# Interface mutations in an antibody Fv against a Domibacillus WYL domain-containing protein

The target was a WYL domain-containing protein from Domibacillus: MNGLFQASLEEQKPIVIMYITEDRVITDRNIIVRKIHLEYIRAYCMKRGGLRTFKRENTLAVAKPKKRREGYA

The starting Fv, numbered sequentially along each chain, was: VH: QVQLVQSGAEVKKPGASVKVSCKASGYTFLDSLLNWMRQAPGQGLEWMGWIEAVYGDKTYADKFQGRVTFTLDTSISTAYMELSRLRSDDTAVYYCARSRLVDDYLLDYWGQGTLVTVSS VL: DVVMTQSPLSLPVTLGQPASISCRSSQSLVSSSGDTYLHWYLQKPGQSPQLLIYLVSNRYSGVPDRFSGSGSGTDFTLKISRVEAEDVGVYYCMQEESDRLTFGQGTKLEIK

The two are predicted to dock like this:
Amino acid sequence: MNGLFQASLEEQKPIVIMYITEDRVITDRNIIVRKIHLEYIRAYCMKRGGLRTFKRENTLAVAKPKKRREGYA
Amino acid sequence: QVQLVQSGAEVKKPGASVKVSCKASGYTFLDSLLNWMRQAPGQGLEWMGWIEAVYGDKTYADKFQGRVTFTLDTSISTAYMELSRLRSDDTAVYYCARSRLVDDYLLDYWGQGTLVTVSS
Amino acid sequence: DVVMTQSPLSLPVTLGQPASISCRSSQSLVSSSGDTYLHWYLQKPGQSPQLLIYLVSNRYSGVPDRFSGSGSGTDFTLKISRVEAEDVGVYYCMQEESDRLTFGQGTKLEIK
Repeated sequence: MNGLFQASLEEQKPIVIMYITEDRVITDRNIIVRKIHLEYIRAYCMKRGGLRTFKRENTLAVAKPKKRREGYA
Repeated sequence: QVQLVQSGAEVKKPGASVKVSCKASGYTFLDSLLNWMRQAPGQGLEWMGWIEAVYGDKTYADKFQGRVTFTLDTSISTAYMELSRLRSDDTAVYYCARSRLVDDYLLDYWGQGTLVTVSS
Repeated sequence: DVVMTQSPLSLPVTLGQPASISCRSSQSLVSSSGDTYLHWYLQKPGQSPQLLIYLVSNRYSGVPDRFSGSGSGTDFTLKISRVEAEDVGVYYCMQEESDRLTFGQGTKLEIK
């Protein structure tokens, strides 16, 4: 997980996280990492259209965004 | 249990500044945004802005931009609001309240309020 | 900013009777996720505001079931099925769909 956060921070490119909210709702989000802290990630959240602080312990998974038009033949 | 305790009432002259503190306890201070509101006598609630506790990022309501400053001292779990160039119409009770981090800014716990009186 | 408009601004009610408070937003409060970011707060006399209803219709912990919220898009209603003396105070709707929170003007509920 840390490698993808660091890459997003350095490259300013989106990554996808699976995040559980305070209401225990699991959502996927495209984020661009701005700051990395031991227990928190500060990132631009495309779902909310602004900067948000995510708790690492509530970040269930991280991945690169899906390729657009993957079946392009 | 979550508690927000604010500094005591203040009396100020026009042109002065006031700094109100909000000390949090009963939860992890970094797990929140601290919001500031005010309420003039007999009037409704007015949002002044928020500060995010981990990184100190902030948003000020347009009305207060240029006169208000939010700061933190995370070592003592305390947020501060400073309002400068005070006018008589800044007389109000000032509240801090916390909100959660990500999708909602529910103001679930409020401080007791701080009366600031601006009189000549 | 999103403007929140409440009506009535003053609401005298007889004990035991129902009460209804309207709140209208200048734009939709529905997020891209489908949630509607409209909340209700109660400020009892001499007290700080307290959260009453969140996300249109969910009662916050400890809120009696005589309180209910409803609405969609831009039009929202808070209802009290049977007003009790402890319900006296000023009711505010608040939006947080934008990162810039705004409150309605408040509705003062009084026992007549």

Every structure and every effect on binding described here was predicted by computation, not measured.

## The heavy-chain contacts with target Tyr40 and Thr53

The first step was heavy L101D, and its predicted binding, compared with the starting design, was in a word worse. Leu101, in CDR-H3, had rested against target Tyr40 and Thr53, whereas the aspartate variant could not be placed reliably on the target. A short, charged side chain was probably a poor substitute for leucine beside an aromatic ring. The starting design remained the incumbent.

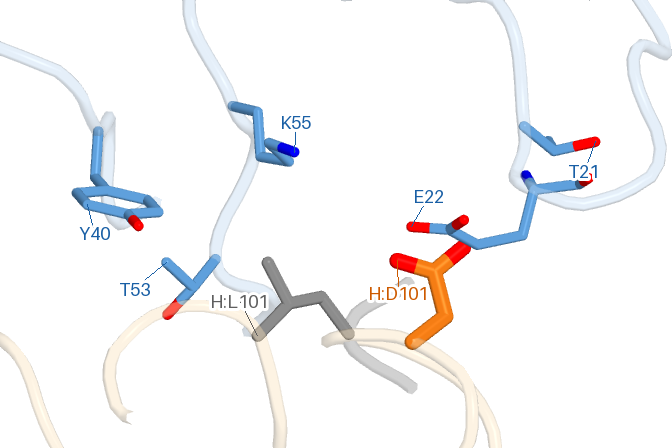
Heavy L101D laid onto the earlier pose near target Tyr40, Thr53 and Lys55, with the old side chain gray, the new one orange and target residues blue. In every panel, a dashed line is a polar contact in that particular model; the text follows the consensus of the predictions, so the two can differ.

Once heavy L101F was considered, binding was expected to decrease relative to the incumbent. Phenylalanine kept the position nonpolar, yet no dependable model of the complex emerged. Hydrophobicity alone therefore seemed insufficient, and the rigid ring may have fitted poorly where leucine had met target Tyr40 and Thr53.

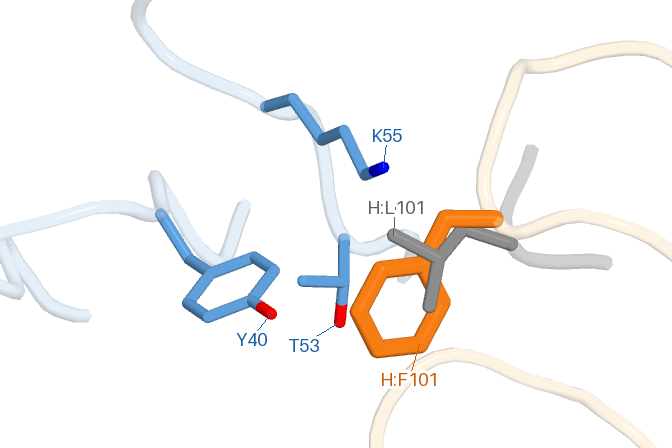
Heavy L101F beside target Tyr40, Thr53 and Lys55.

All told, the heavy V54K variant was predicted to bind far more weakly than the incumbent. Val54, in CDR-H2, had lain against the same target pair, Tyr40 and Thr53, and with lysine the binding mode became uncertain. A long cationic side chain plausibly disrupted this compact contact on a target face already rich in lysine and arginine.

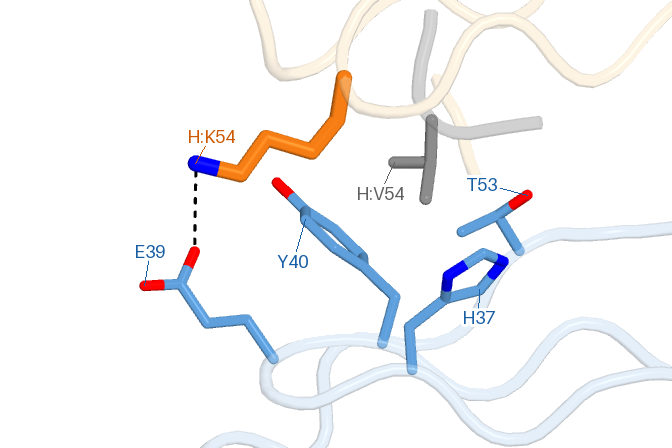
Heavy V54K with target His37, Glu39, Tyr40 and Thr53.

Predicted binding after heavy Y55F and heavy D103K, made together, was better than that of the incumbent, and both mutations were carried forward. In CDR-H2, Tyr55 had contacted target Lys35, His37 and Arg42 and hydrogen-bonded to the His37 backbone. Phe55 gave up that bond but extended its packing to target Tyr40, Ile41 and Thr53. In CDR-H3, Asp103 had formed a salt bridge with target Arg29 and a backbone hydrogen bond with Arg48, whereas Lys103 only grazed target Asp23. Heavy Asp104 also gained a salt bridge to target Arg52. The broader packing was a plausible source of the gain, but this step alone could not separate the two mutations.

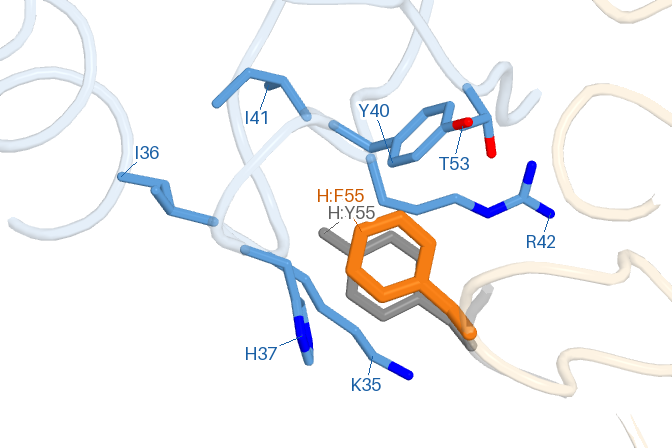
Heavy Y55F among target Lys35, His37, Tyr40, Ile41, Arg42 and Thr53.

## Target Arg52, the acidic loop and the CDR-H2 contact

The variant with heavy D104E and light D99M, set against the new incumbent, was modelled as a weaker binder. Heavy Asp104 and light Asp99, the latter in CDR-L3, had both formed salt bridges with target Arg52. Heavy Glu104 kept the charge but made no persistent contact, while light Met99 lay against target Arg48 instead. Removing both partners from Arg52 probably explained the decline, although the share of each mutation was unresolved.

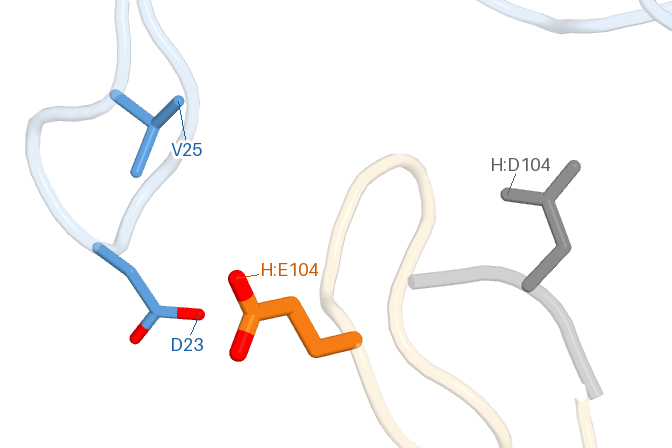
Heavy D104E near target Asp23 and Val25, with the earlier binder laid onto the new pose.

Heavy L30Y combined with heavy R100K weakened predicted binding to the target. Tyr30, in CDR-H1, leaned on target Tyr40 as leucine had. Arg100, in CDR-H3, had formed salt bridges with Glu22 and Asp23 in a target loop, but Lys100 held neither steadily. Heavy Glu52 also lost its packing against target Thr53, and heavy Asp104 its salt bridge to target Arg52. The contacts suggested that lysine could not replace the broad guanidinium group of arginine, without excluding a cost from the tyrosine.

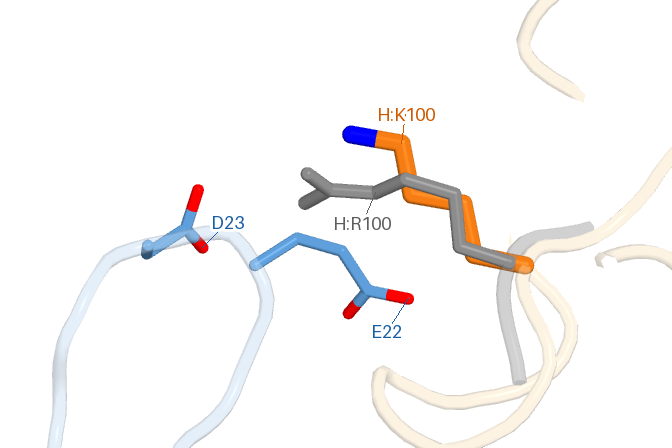
Heavy R100K opposite target Glu22 and Asp23.

Summed up briefly, the prediction for heavy F55M was far worse. In the incumbent, Phe55 had spread across target Lys35, His37, Tyr40, Ile41, Arg42 and Thr53, whereas the methionine variant had no well-defined placement. A flexible thioether chain, although nonpolar, presumably could not reproduce the flat surface that the ring offered to these strands.

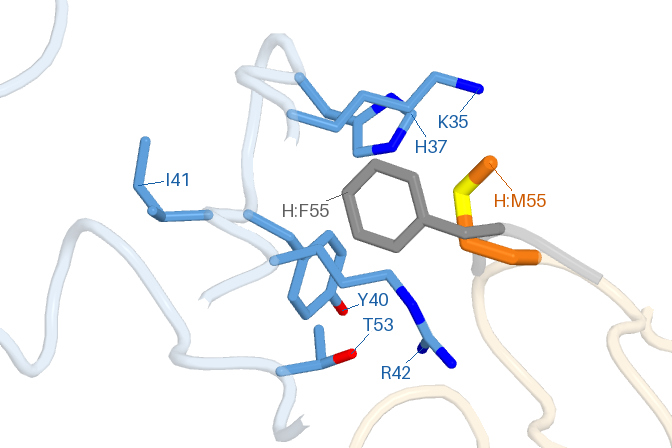
Heavy F55M with target Lys35, His37, Tyr40, Ile41, Arg42 and Thr53.

With light D99T in place, binding was expected to fall below that of the incumbent. The salt bridge from Asp99 to target Arg52 disappeared, and threonine found no lasting contact of its own. Because this mutation was made alone, it supported the inference that the light-chain carboxylate was useful even with heavy Asp104 still present.

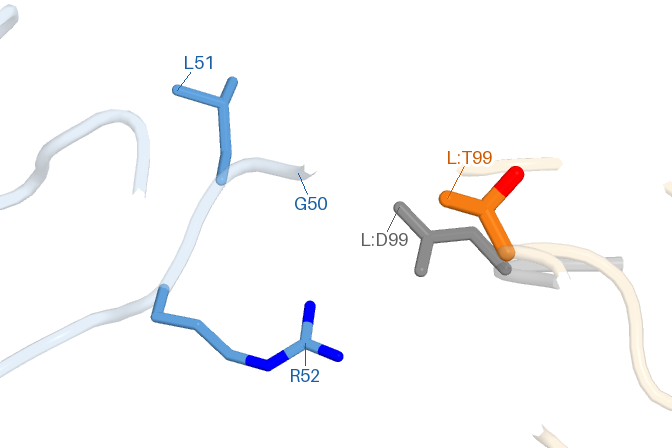
Light D99T next to target Gly50, Leu51 and Arg52.

Overall, the heavy R100H variant was computed to bind more weakly than the incumbent. Histidine only brushed target Glu22, where arginine had paired with both Glu22 and Asp23. Histidine is shorter and mostly uncharged at neutral pH. Taken with the earlier lysine variant, the result suggested that this acidic loop called for the reach and shape of arginine as well as its charge.

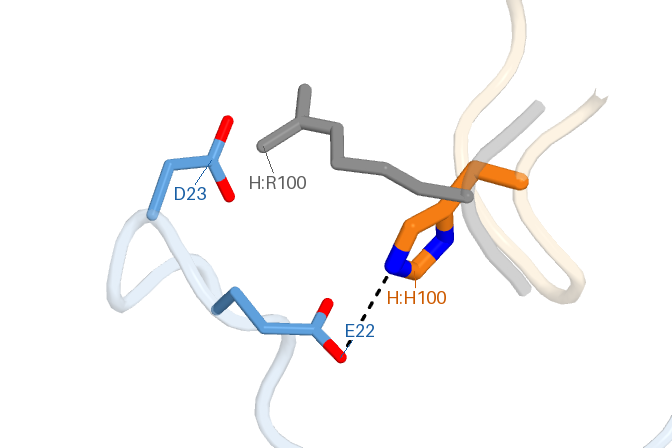
Heavy R100H alongside target Glu22 and Asp23.

## CDR-H1, CDR-H2 and the target strands

Modelled binding after heavy D31S was far worse than that of the incumbent. Asp31, in CDR-H1, had hydrogen-bonded to target Tyr40 and formed a closely packed salt bridge with Lys55, although it also sat near the like charge of target Glu22. The serine variant gave no trustworthy complex. Any relief from repulsion was apparently outweighed by removing the carboxylate that made those bonds.

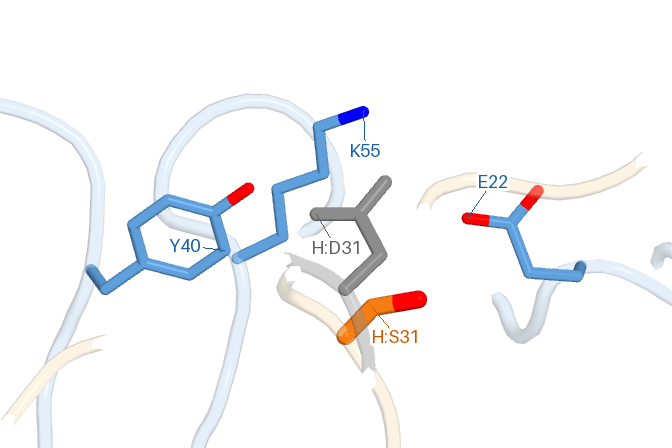
Heavy D31S with target Glu22, Tyr40 and Lys55.

Compared with the incumbent, the variant carrying heavy D57E and heavy L101I was a weaker binder in the prediction. Glu57, in CDR-H2, preserved the salt bridges to target Lys35 and Arg42, and Ile101 still met target Tyr40 and Thr53. Elsewhere, light Glu97 gained a backbone hydrogen bond with target Arg48, while heavy Glu52 lost its packing against target Arg42 and Thr53. The contacts did not clearly explain the decline or assign it to either mutation.

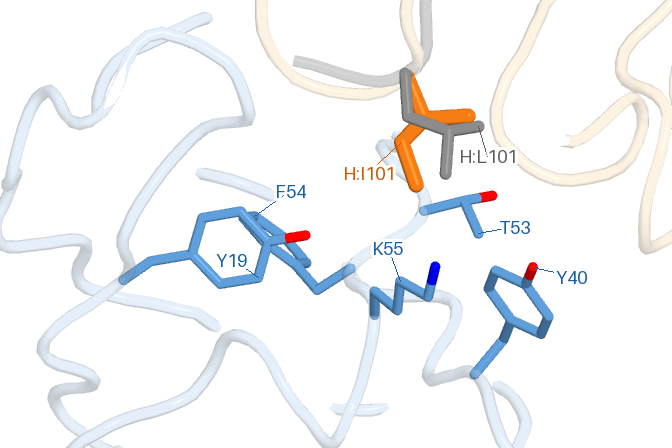
Heavy L101I among target Tyr19, Tyr40, Thr53, Phe54 and Lys55.

Heavy D57E paired with light D99V greatly weakened computed binding. In the incumbent, heavy Asp57 had bridged target Lys35 and Arg42, and light Asp99 had paired with target Arg52. The variant's position was too uncertain for new contacts to be read. Valine could not form a salt bridge, consistent with the other losses at light position 99, but the size of this decline could not be attributed to one mutation.

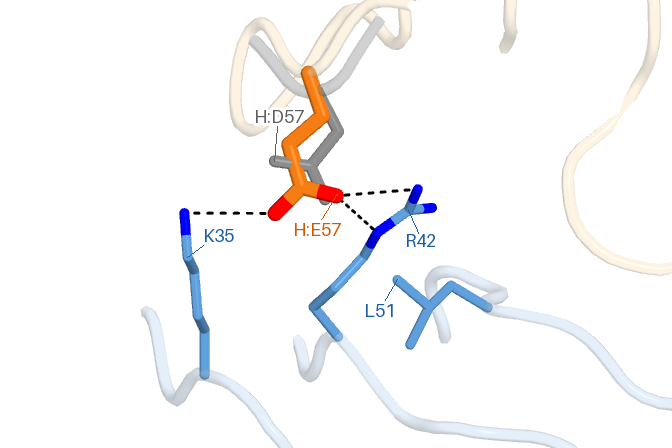
Heavy D57E near target Lys35, Arg42 and Leu51.

In short, heavy F55Y was predicted to be far worse than the incumbent. This step restored the starting tyrosine while keeping heavy Lys103, and the broad packing of Phe55 on the target strands gave way to an unresolved binding mode. The comparison isolated the ring hydroxyl, which may have prevented the ring from seating as closely, and pointed to Y55F as the useful half of the earlier pair. Tyrosine had supported a defined complex in the starting design, so the severity here may have depended on Lys103.

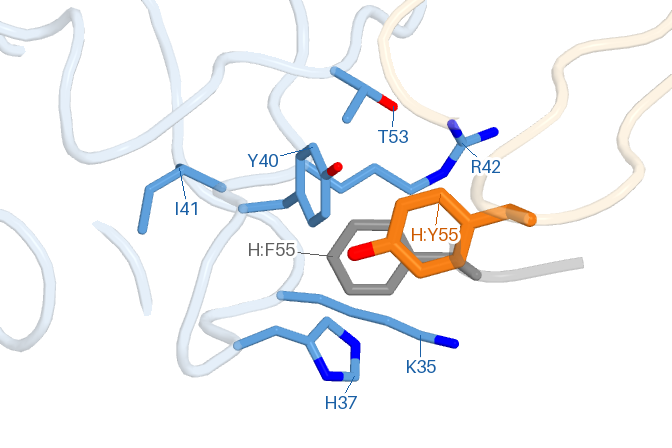
Heavy F55Y beside target Lys35, His37, Tyr40, Ile41, Arg42 and Thr53.

## Target Arg29 and the Lys47 loop

Once heavy K103D was introduced, binding was expected to increase relative to the incumbent, and this variant took its place. Lys103 had made only glancing contact with target Asp23, whereas the restored aspartate paired with target Arg29. Heavy Val102 gained a backbone hydrogen bond with target Arg52, although the salt bridges from heavy Arg100 to target Glu22 and from heavy Asp104 to target Arg52 were lost. An acid appeared to suit this basic patch better than lysine. The incumbent now differed from the start only by heavy Y55F.

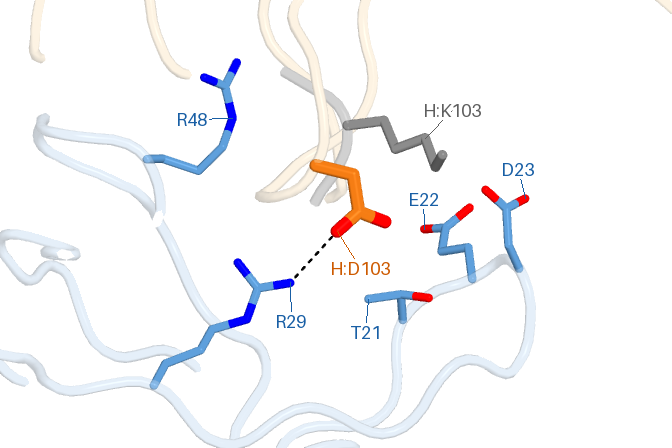
Heavy K103D with target Glu22, Asp23, Arg29 and Arg48.

On balance, the light S33D variant was predicted to bind more strongly, and it became the incumbent. Ser33, in CDR-L1, had rested against target Lys47, and aspartate kept that contact while adding a salt bridge. Light Ser31 gained a hydrogen bond to target Arg48, and light Ser32 one to the Lys47 backbone, while light Asp35 lost its own salt bridge to Lys47. Since the lysine exchanged one acidic partner for another, the benefit may have come from better seating of the whole loop.

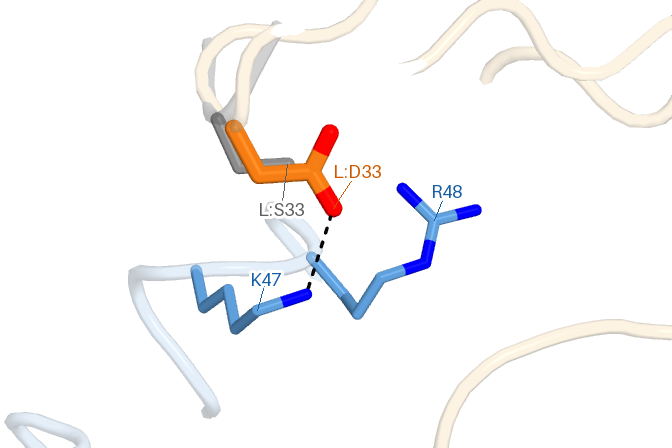
Light S33D next to target Lys47 and Arg48.

## The flanks of target Tyr40 and the CDR-L1 contact

Binding after heavy D31L and light S32Y was computed to be far worse than that of the incumbent. Heavy Asp31 had engaged target Tyr40 and Lys55, and light Ser32 had hydrogen-bonded to the backbone of target Lys47. No credible arrangement was found for the variant. Loss of the carboxylate was a likely contributor, given the result for heavy D31S, although the bulky tyrosine could also have disturbed CDR-L1.

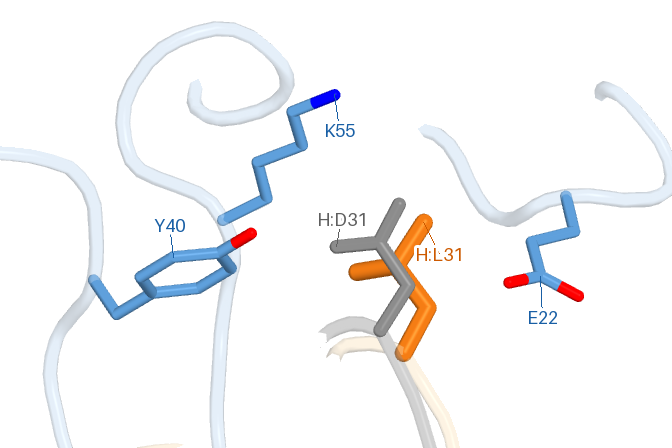
Heavy D31L near target Glu22, Tyr40 and Lys55.

The heavy F55E variant, set against the incumbent, was expected to be a far weaker binder. Phe55 had covered target Lys35, Ile36, His37, Tyr40, Ile41, Arg42 and Thr53, and with glutamate the complex could not be modelled with confidence. Although the nearby lysine and arginine offered complementary charge, the site seemed to depend on aromatic packing that a carboxylate could not provide.

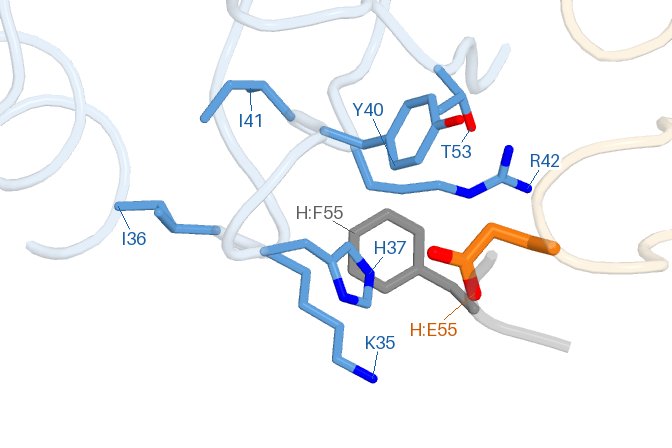
Heavy F55E among target Lys35, Ile36, His37, Tyr40, Ile41, Arg42 and Thr53.

## The interface as a whole

The best design of the series carried heavy Y55F and light S33D. Its predicted binding was far better than that of the start, and its interface was modelled with moderate confidence.

Its sequence was: VH: QVQLVQSGAEVKKPGASVKVSCKASGYTFLDSLLNWMRQAPGQGLEWMGWIEAVFGDKTYADKFQGRVTFTLDTSISTAYMELSRLRSDDTAVYYCARSRLVDDYLLDYWGQGTLVTVSS VL: DVVMTQSPLSLPVTLGQPASISCRSSQSLVSSDGDTYLHWYLQKPGQSPQLLIYLVSNRYSGVPDRFSGSGSGTDFTLKISRVEAEDVGVYYCMQEESDRLTFGQGTKLEIK

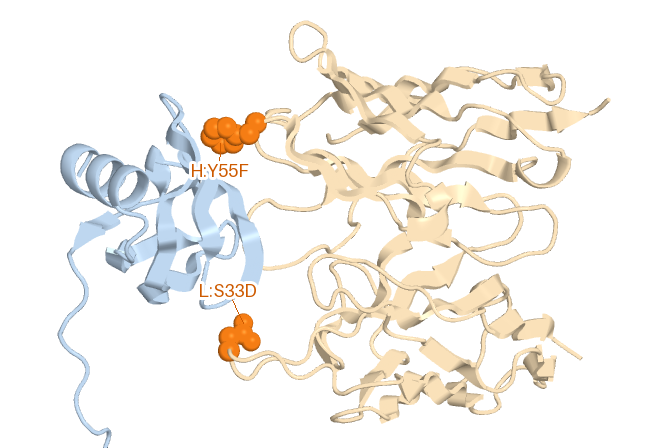
The whole final complex, with the target pale blue, the binder pale orange and the side chains that differ from the start as orange spheres.

The predictions favored closely fitted nonpolar side chains over target Tyr40 and Thr53: phenylalanine at heavy 55, valine at heavy 54 and leucine at heavy 101. Around this center they favored aspartates facing basic target residues, with heavy 31 at Lys55, heavy 103 at Arg29, light 33 at Lys47 and light 99 at Arg52. Heavy Asp57 fitted the same pattern at target Lys35 and Arg42, although it was never varied alone. The acidic target loop around Asp23 was best served by arginine at heavy 100. Heavy Glu52, Val102 and Tyr105 and light Tyr37 and Glu96 also made contacts, but their preferences went untested.

The predictions argued against putting charge into the nonpolar center, replacing heavy Phe55 with methionine or tyrosine, enlarging heavy Leu101 to a ring, or removing the carboxylates at heavy 31 and light 99. Chemical similarity was no guarantee of a safe exchange: the favored side chains matched the target in shape and reach as well as in charge.